Minibinder design against a betaproteobacterial acetyltransferase

The target is an acetyltransferase from Betaproteobacteria. Its site combines a helical stretch near the N-terminus, a patch of strand and loop, and a short helix with its flanking loops farther along the chain. The binder is a helical miniprotein of 65 residues.

Target sequence: MTTSTAVQFLAVTDADFDALADLRALAMRPSLERLGRYDPERSRQRLRASFVAADTRWISLDGAQVGFYALAAEEDALRLKHLYLHPDAQGKGLGRKVVDRAIAQAHETSRTLRLTALRGSESNAFYLRCGFVQTGEEQWDIHYEYRR

Starting binder: SREIERLIEQAMRIVKRLYRVEKRAIRASGRSKRRKRLLIFSLNARFKAAMQALRDALEAARRRR

Predicted structure:
Amino acid sequence: MTTSTAVQFLAVTDADFDALADLRALAMRPSLERLGRYDPERSRQRLRASFVAADTRWISLDGAQVGFYALAAEEDALRLKHLYLHPDAQGKGLGRKVVDRAIAQAHETSRTLRLTALRGSESNAFYLRCGFVQTGEEQWDIHYEYRR
Amino acid sequence: SREIERLIEQAMRIVKRLYRVEKRAIRASGRSKRRKRLLIFSLNARFKAAMQALRDALEAARRRR
């Protein structure tokens, strides 16, 4: 039936930045507070420094923008830089749909899919379940690469 | 031109009115509280983006005189 849940990925412009920053802050707050690292102004500044509208897509669920992600091409890799979902939209398989989309794009362009997750956040378990493997770690970050 | 500026300002007023109407409709709907929060978040995001785009256009039109 075509009337069930509809997931769409929509273009982002520079005018979307404030909404994206608000969503990211909302999505990251529980993890950052648990780790003692919640600083919404610093988080916003970091997002602005890395934001490229052309790499970024809204995640839309049944007509509502509920998340976003970014895929950036690097020399020999495709990097999933962001994947954030509104808390009320989590647990609905949307993150997996984004990862599958990123895997397909990496395959089509003959690139390795990579990402970095905040050390200690719940996203680490999610990426491991998706088939990513840890390739490195630093004080605040765990590095991953997609392997079947 | 000033006519372009006036049209942009009119568009901003229309966007604000539509935002208020749509927000009230969401609040009055029979949807779950969780679904209403998502819809209002998305509405706010679309409203912020539309207003920012219109403010940018207004600024550009003013630079042209």
């Amino acid at each position: 039936m075509t009337t069930s849940t509809a997931v769409q990925f929509l273009a982002v412009t520079d005018a979307d930045f404030d909404a994206l920053a608000d969503l990211r802050a909302l999505a990251m707050r529980p993890s950052l507070e648990r780790l003692g690292r919640y600083d919404p102004e610093r988080s916003r500044q970091r997002l602005r420094a890395s934001f490229v509208a052309a790499d970024t897509r809204w995640i839309s669920l049944d007509g509502a923008q509920v998340g976003f992600y970014a895929l950036a091409a690097e020399e020999d890799a495709l990097r999933l830089k962001h994947l954030y979902l509104h808390p009320d939209a989590q647990g609905k398989g949307l993150g997996r749909k984004v990862v599958d989309r990123a895997i397909a794009q990496a395959h089509e362009t003959s690139r390795t899919l990579r990402l970095t997750a905040l050390r200690g956040s719940e996203s680490n378990a999610f990426y491991l379940r998706c088939g990513f493997v840890q390739t490195g770690e630093e004080q605040w970050d765990i590095h991953y690469e997609y392997r079947r | 031109s000033r006519e372009i500026e006036r049209l942009i300002e009119q568009a901003m007023r229309i966007v604000k009115r539509l935002y208020r109407v749509e927000k009230r409709a969401i609040r009055a709907s029979g949807r779950s509280k969780r679904r209403k929060r998502l819809l209002i978040f998305s509405l706010n995001a679309r409203f912020k983006a539309a207003m920012q785009a219109l403010r940018d256009a207004l600024e550009a039109a003013r630079r042209r005189r």

All structures here are predicted, and every effect on binding is a computed judgment of the modelled interface, with nothing measured.

The starting binder meets the site with its second helix. At one end, R34 and R37 engage target D88, and R35 hydrogen-bonds to the backbone of target D62. In the middle, L38 and F41 provide hydrophobic contact, while S42 and R46 lie against target Q65. Farther along, A45 touches target W58, K48 pairs with target D22, and A49 and Q52 rest by target A15. Every substitution is in the binder, and each mutant is built from and compared with the template, meaning the best design so far.

Mutant 1. R35A with S42Q is predicted to be very harmful, and the complex can no longer be modelled reliably. In the template, S42 fits against target A64 and Q65 and hydrogen-bonds to both the backbone and side chain of Q65. Glutamine may be too long for such a close approach. Alanine at 35 also cannot make the arginine's bond to target D62, so the blame cannot be assigned.

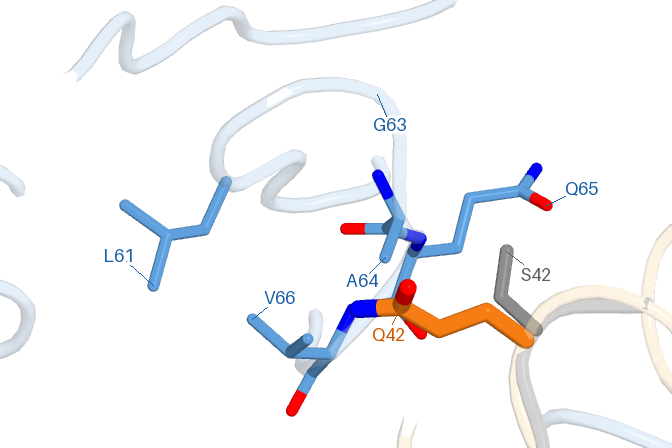
S42Q laid onto the template's pose near target A64, Q65 and V66, with the old side chain gray, the new one orange and target residues blue. These views use one predicted model apiece and draw its polar contacts as dashes; the discussion ignores those that don't recur across predictions.

Mutant 2. With A45I and A53S, computed binding goes down sharply and no dependable pose remains. Binder A45 rests against target W58, and A53 only grazes target A15. A branched isoleucine could hold the helix away from the tryptophan, although the serine's share of the loss is unknown.

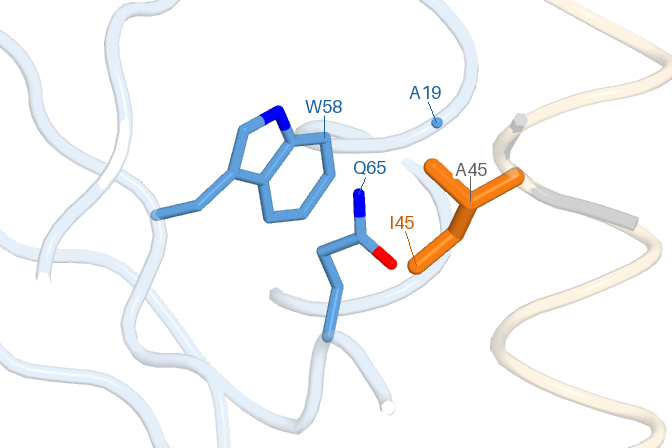
A45I with target A19, W58 and Q65.

Mutant 3. S42T and R46I together cause a large fall in computed binding, leaving the binder's placement uncertain. Both original residues contact target Q65. Threonine keeps the hydroxyl but adds a methyl group, and isoleucine replaces a flexible cation with a stiff hydrocarbon. Two beta-branched side chains may be hard to fit against this polar stretch of strand.

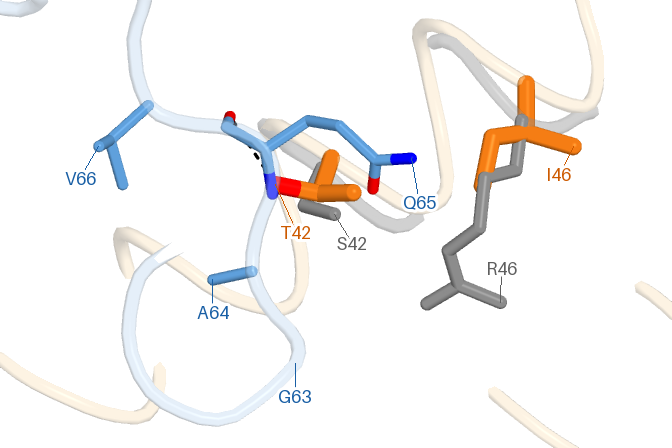
S42T and R46I beside target G63, A64, Q65 and V66.

Mutant 4. The pairing of L38F and A49W is predicted to do severe harm, with no trustworthy complex. Binder L38 nestles among target V66, H86 and D88, while A49 lies against target A15 and D16. Both substitutions put aromatic rings where smaller side chains already reach the target, so crowding at either spot is plausible.

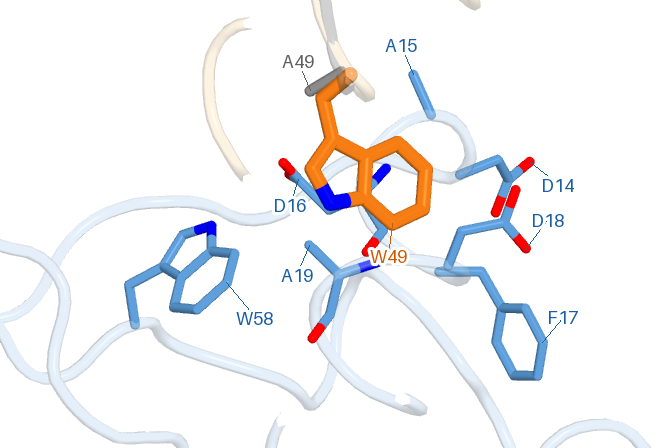
A49W laid onto the template's pose near target A15, D16 and W58.

Mutant 5. R37S plus A49R is predicted to be harmful. The salt bridge from position 37 to target D88 becomes a serine hydrogen bond. R49 keeps the contacts with target A15 and D16 and adds a salt bridge to D16. Elsewhere, L38 picks up target A89, and S42 loses its snug fit against target Q65. One reading is that the new ion pair cannot make up for the old one.

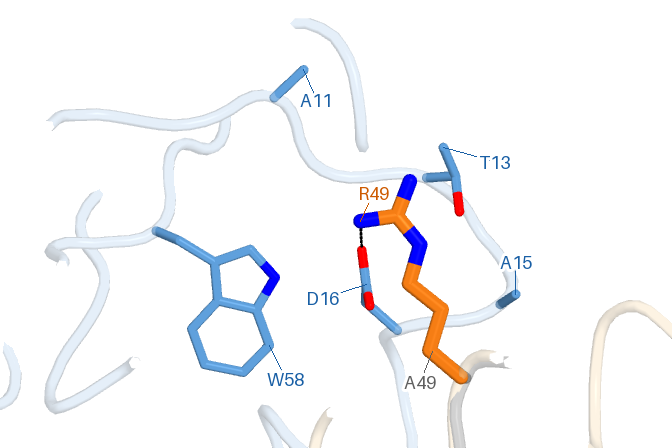
A49R next to target A15, D16 and W58.

Mutant 6. R37M and F41E send computed binding steeply down, and the pose becomes unreliable. Methionine cannot form the salt bridge to target D88. Glutamate replaces a ring that covers target L23 and H86, bringing negative charge to a partly hydrophobic surface near target D22. Either change could account for the loss.

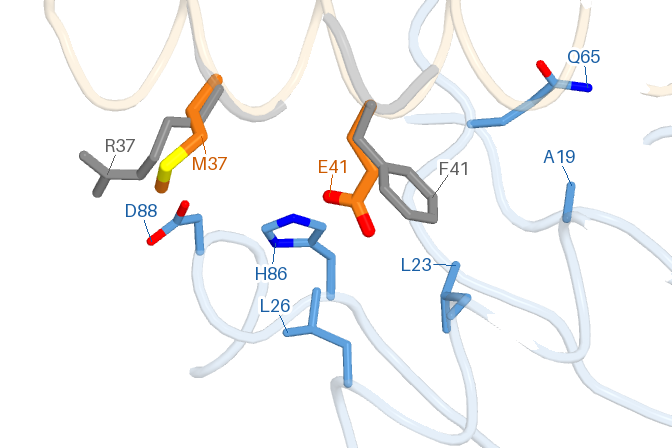
F41E and R37M laid onto the template's pose near target L23, L26, H86 and D88.

Mutant 7. R46K with A49G is predicted to be helpful, and this mutant becomes the template. K46 keeps the arginine's contact with target Q65 and adds a hydrogen bond to the backbone of target G63. G49 only skims target A15 and D16, where alanine made firmer contact. The gain comes despite the loss of the R35 bond to target D62, the S42 bond to the side chain of target Q65, and the A45 contact with target W58. Lysine may suit the loop's backbone better, or glycine may let the helix settle differently; this pair does not separate the two.

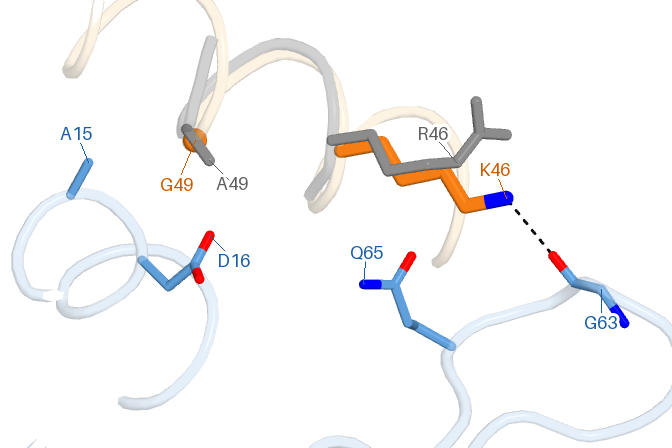
R46K and A49G with target A15, D16, G63 and Q65.

Mutant 8. For R37Q with L38F, computed binding goes far down and no credible pose emerges. Glutamine removes the charge facing target D88. Phenylalanine must fit where leucine now touches target V66, H86, D88 and A89. L38F also appears in mutant 4, which suggests limited room here, though it is never tested alone.

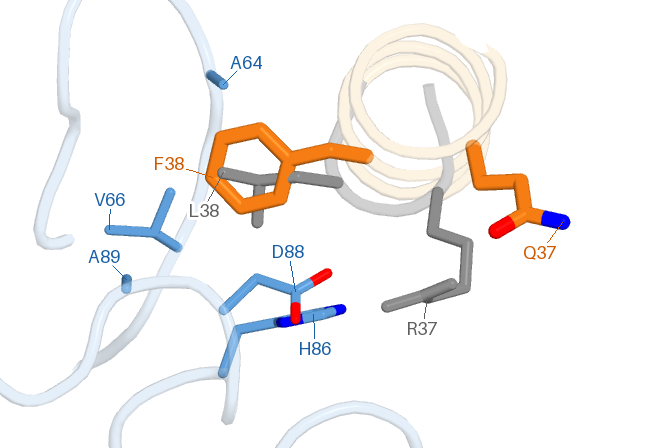
L38F and R37Q near target V66, H86, D88 and A89.

Mutant 9. R2S and I14T are predicted to be harmless, with binding about unchanged. Both positions lie on the first helix, and neither makes lasting contact with the target before or after, which fits the neutral result. The template is kept.

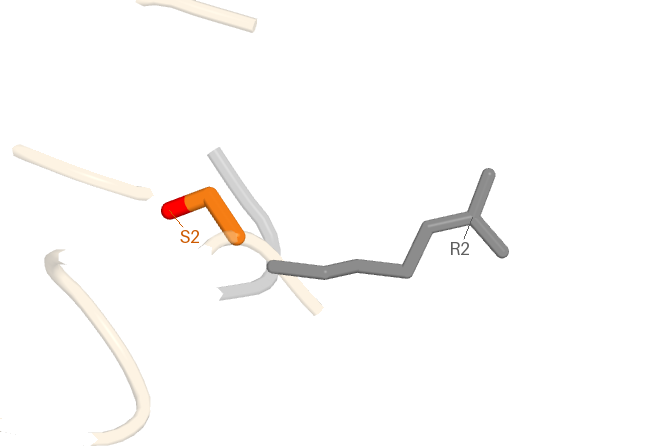
R2S, with no target residue close enough to be drawn.

Mutant 10. R34K combined with R37A lowers computed binding greatly. In the template, both arginines form salt bridges with target D88, and R34 also lies against that residue and hydrogen-bonds to its backbone. K34 and A37 merely brush it. Lysine keeps the positive charge but not the contacts, so arginine's reach and broad hydrogen-bonding head may matter, at least when position 37 offers no support.

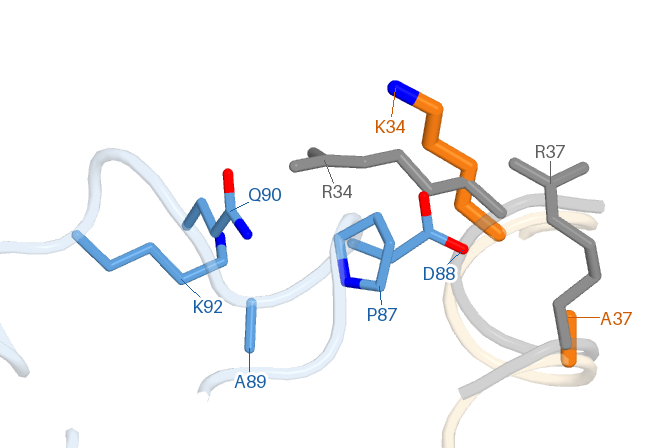
R34K and R37A near target P87, D88, A89 and K92.

Mutant 11. The predicted effect of R37T and Q52I is strongly harmful. T37 makes only glancing contact with target H86 and D88, and the salt bridge is gone. I52 rests on target A15 as glutamine did, and K48 gains contact with target D18. The missing ion pair is the most visible cause, although a cost from isoleucine is not excluded.

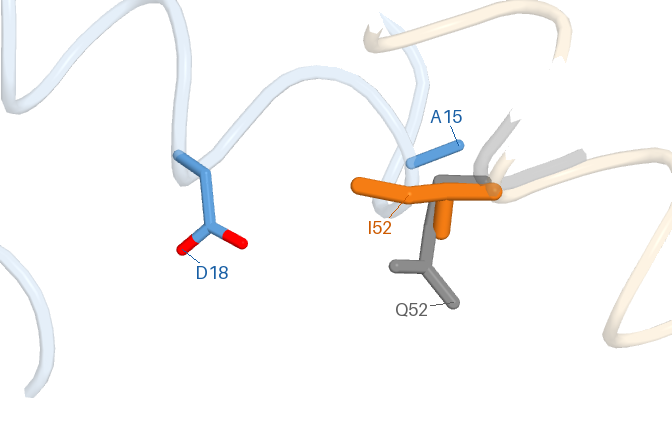
Q52I beside target A15 and D18.

Mutant 12. Under R37Q and Q52F, computed binding drops a long way, and the binder has no well-defined position. Target D88 again loses an arginine partner, while a bulky ring replaces the glutamine against target A15. Since R37Q also features in the loss of mutant 8, this says little about phenylalanine itself.

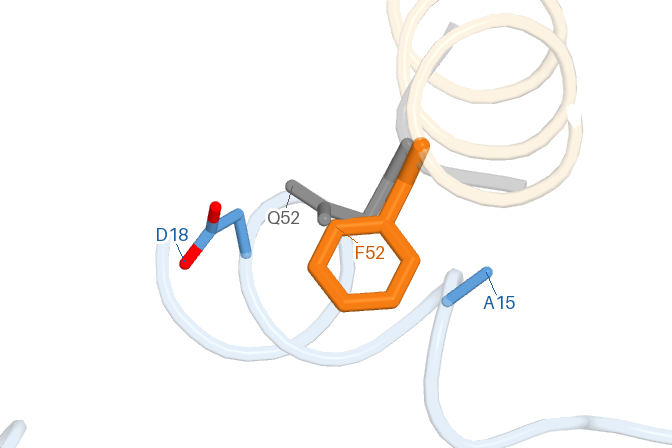
Q52F beside target A15 and D18.

Mutant 13. K46M with Q52T is predicted to be highly harmful. Methionine resembles lysine in shape but has no amino group: the hydrogen bond to target G63 disappears and contact with target Q65 becomes faint. T52 still touches target A15. The contacts therefore point toward position 46, without proving it responsible.

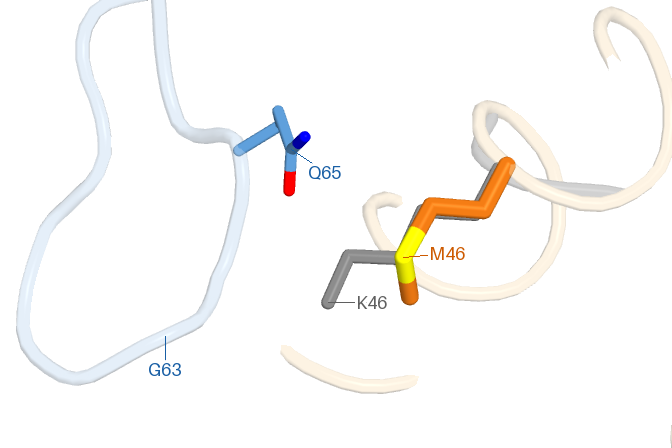
K46M near target G63 and Q65.

Mutant 14. R37F and K46R bring a major decline in computed binding, with no convincing pose. Phenylalanine offers target D88 no charge, and position 46 gives up the lysine that bonds to target G63. Arginine at 46 supports a pose in the starting design, so R37F is the likelier culprit, though that design has alanine at 49.

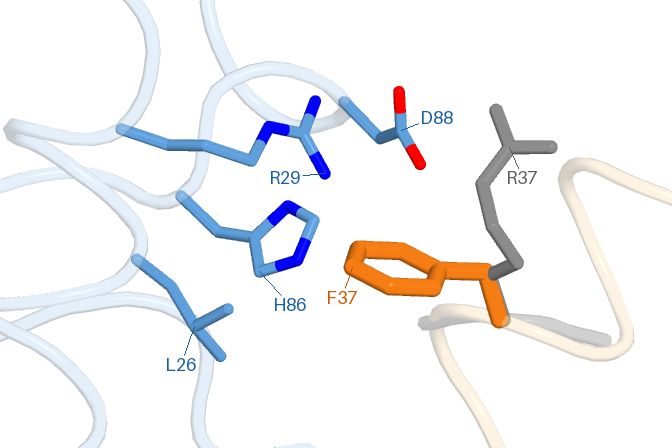
R37F among target L26, R29, H86 and D88.

Mutant 15. Computed binding goes down heavily with L38Y and K46E, and the modelled arrangement is again unreliable. Tyrosine brings another large ring to the leucine's place by target V66 and H86. Glutamate cannot donate lysine's hydrogen bond to the backbone of target G63, and it puts negative charge near a loop that carries target D62.

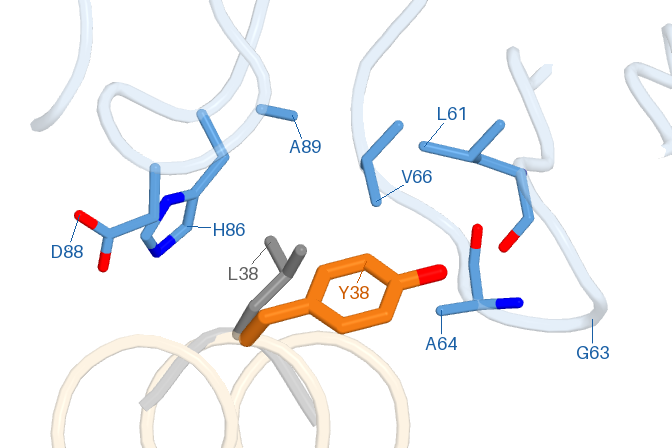
L38Y laid onto the template's pose near target V66, H86, D88 and A89.

Mutant 16. I14T with L43N is predicted to be helpful, and both substitutions pass into the template. Neither position, on the first and second helix respectively, holds a persistent contact with the target before or after, so the contacts do not explain the gain. I14T is also part of the neutral mutant 9, which hints at L43N or the combination, perhaps acting through the binder's own fold.

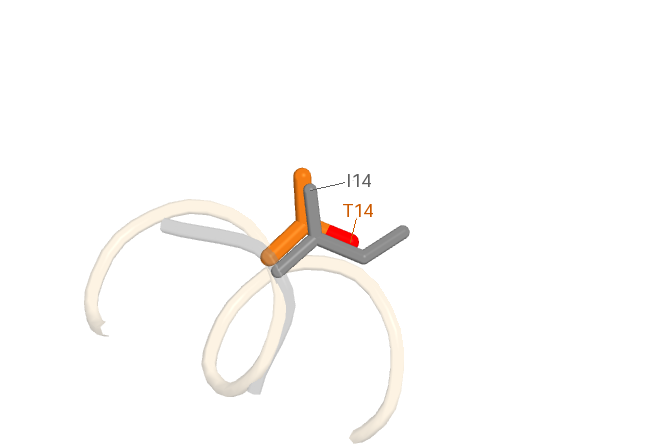
I14T, with no target residue near enough to be drawn.

Mutant 17. I40L and D56N leave computed binding about level. Position 40 has no stable target contact with either side chain, and N56 gains only a light touch on target A15. Both are conservative changes outside the main interface, and neither is carried forward.

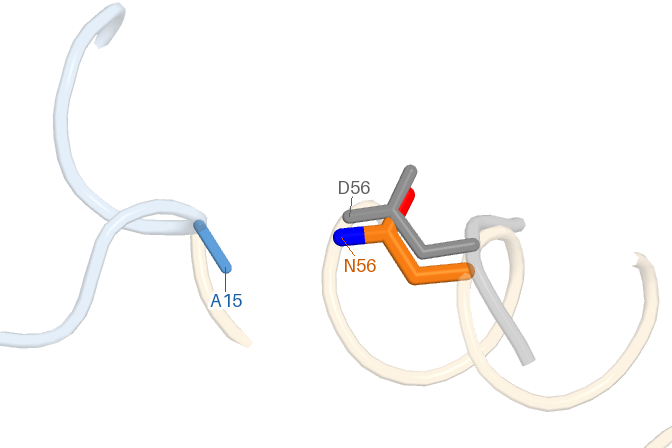
D56N near target A15.

The best design overall is mutant 16, which carries I14T, L43N, R46K and A49G. Its predicted binding is far better than that of the starting design, and its interface is modelled with confidence.

Final binder: SREIERLIEQAMRTVKRLYRVEKRAIRASGRSKRRKRLLIFSNNAKFKGAMQALRDALEAARRRR

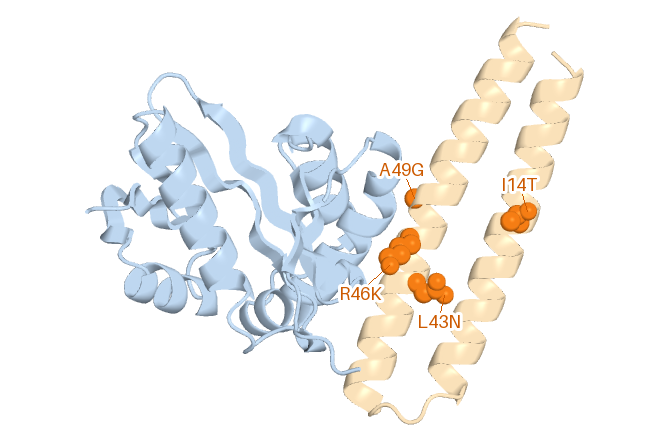
The whole final complex, with the target pale blue, the binder pale orange and the side chains that differ from the start as orange spheres.

The predictions favor a helix with positive charges on either side of a hydrophobic center. Binder R34 and R37 both form salt bridges with target D88, and every mutant that replaces R37 fares worse, though always alongside a second substitution. At the other end, K48 pairs with target D22 and Q52 rests on target A15; K48 itself is never varied. In the center, the favored residues are a leucine at 38 against target V66, H86 and A89, and a phenylalanine at 41 across target D22, L23, L26 and H86. Along the strand and its loop, a small serine at 42 bonds to the backbone of target Q65, and a lysine at 46 reaches the backbone of target G63. The best design also stays small at 45 and 49, and is polar at 14 and 43 for reasons the interface does not reveal.

As far as paired substitutions can show, the predictions argue against removing the arginines at target D88, placing aromatic rings at 38, enlarging 42, 45 or 49, and putting an acid at 41 or an acidic or nonpolar side chain at 46.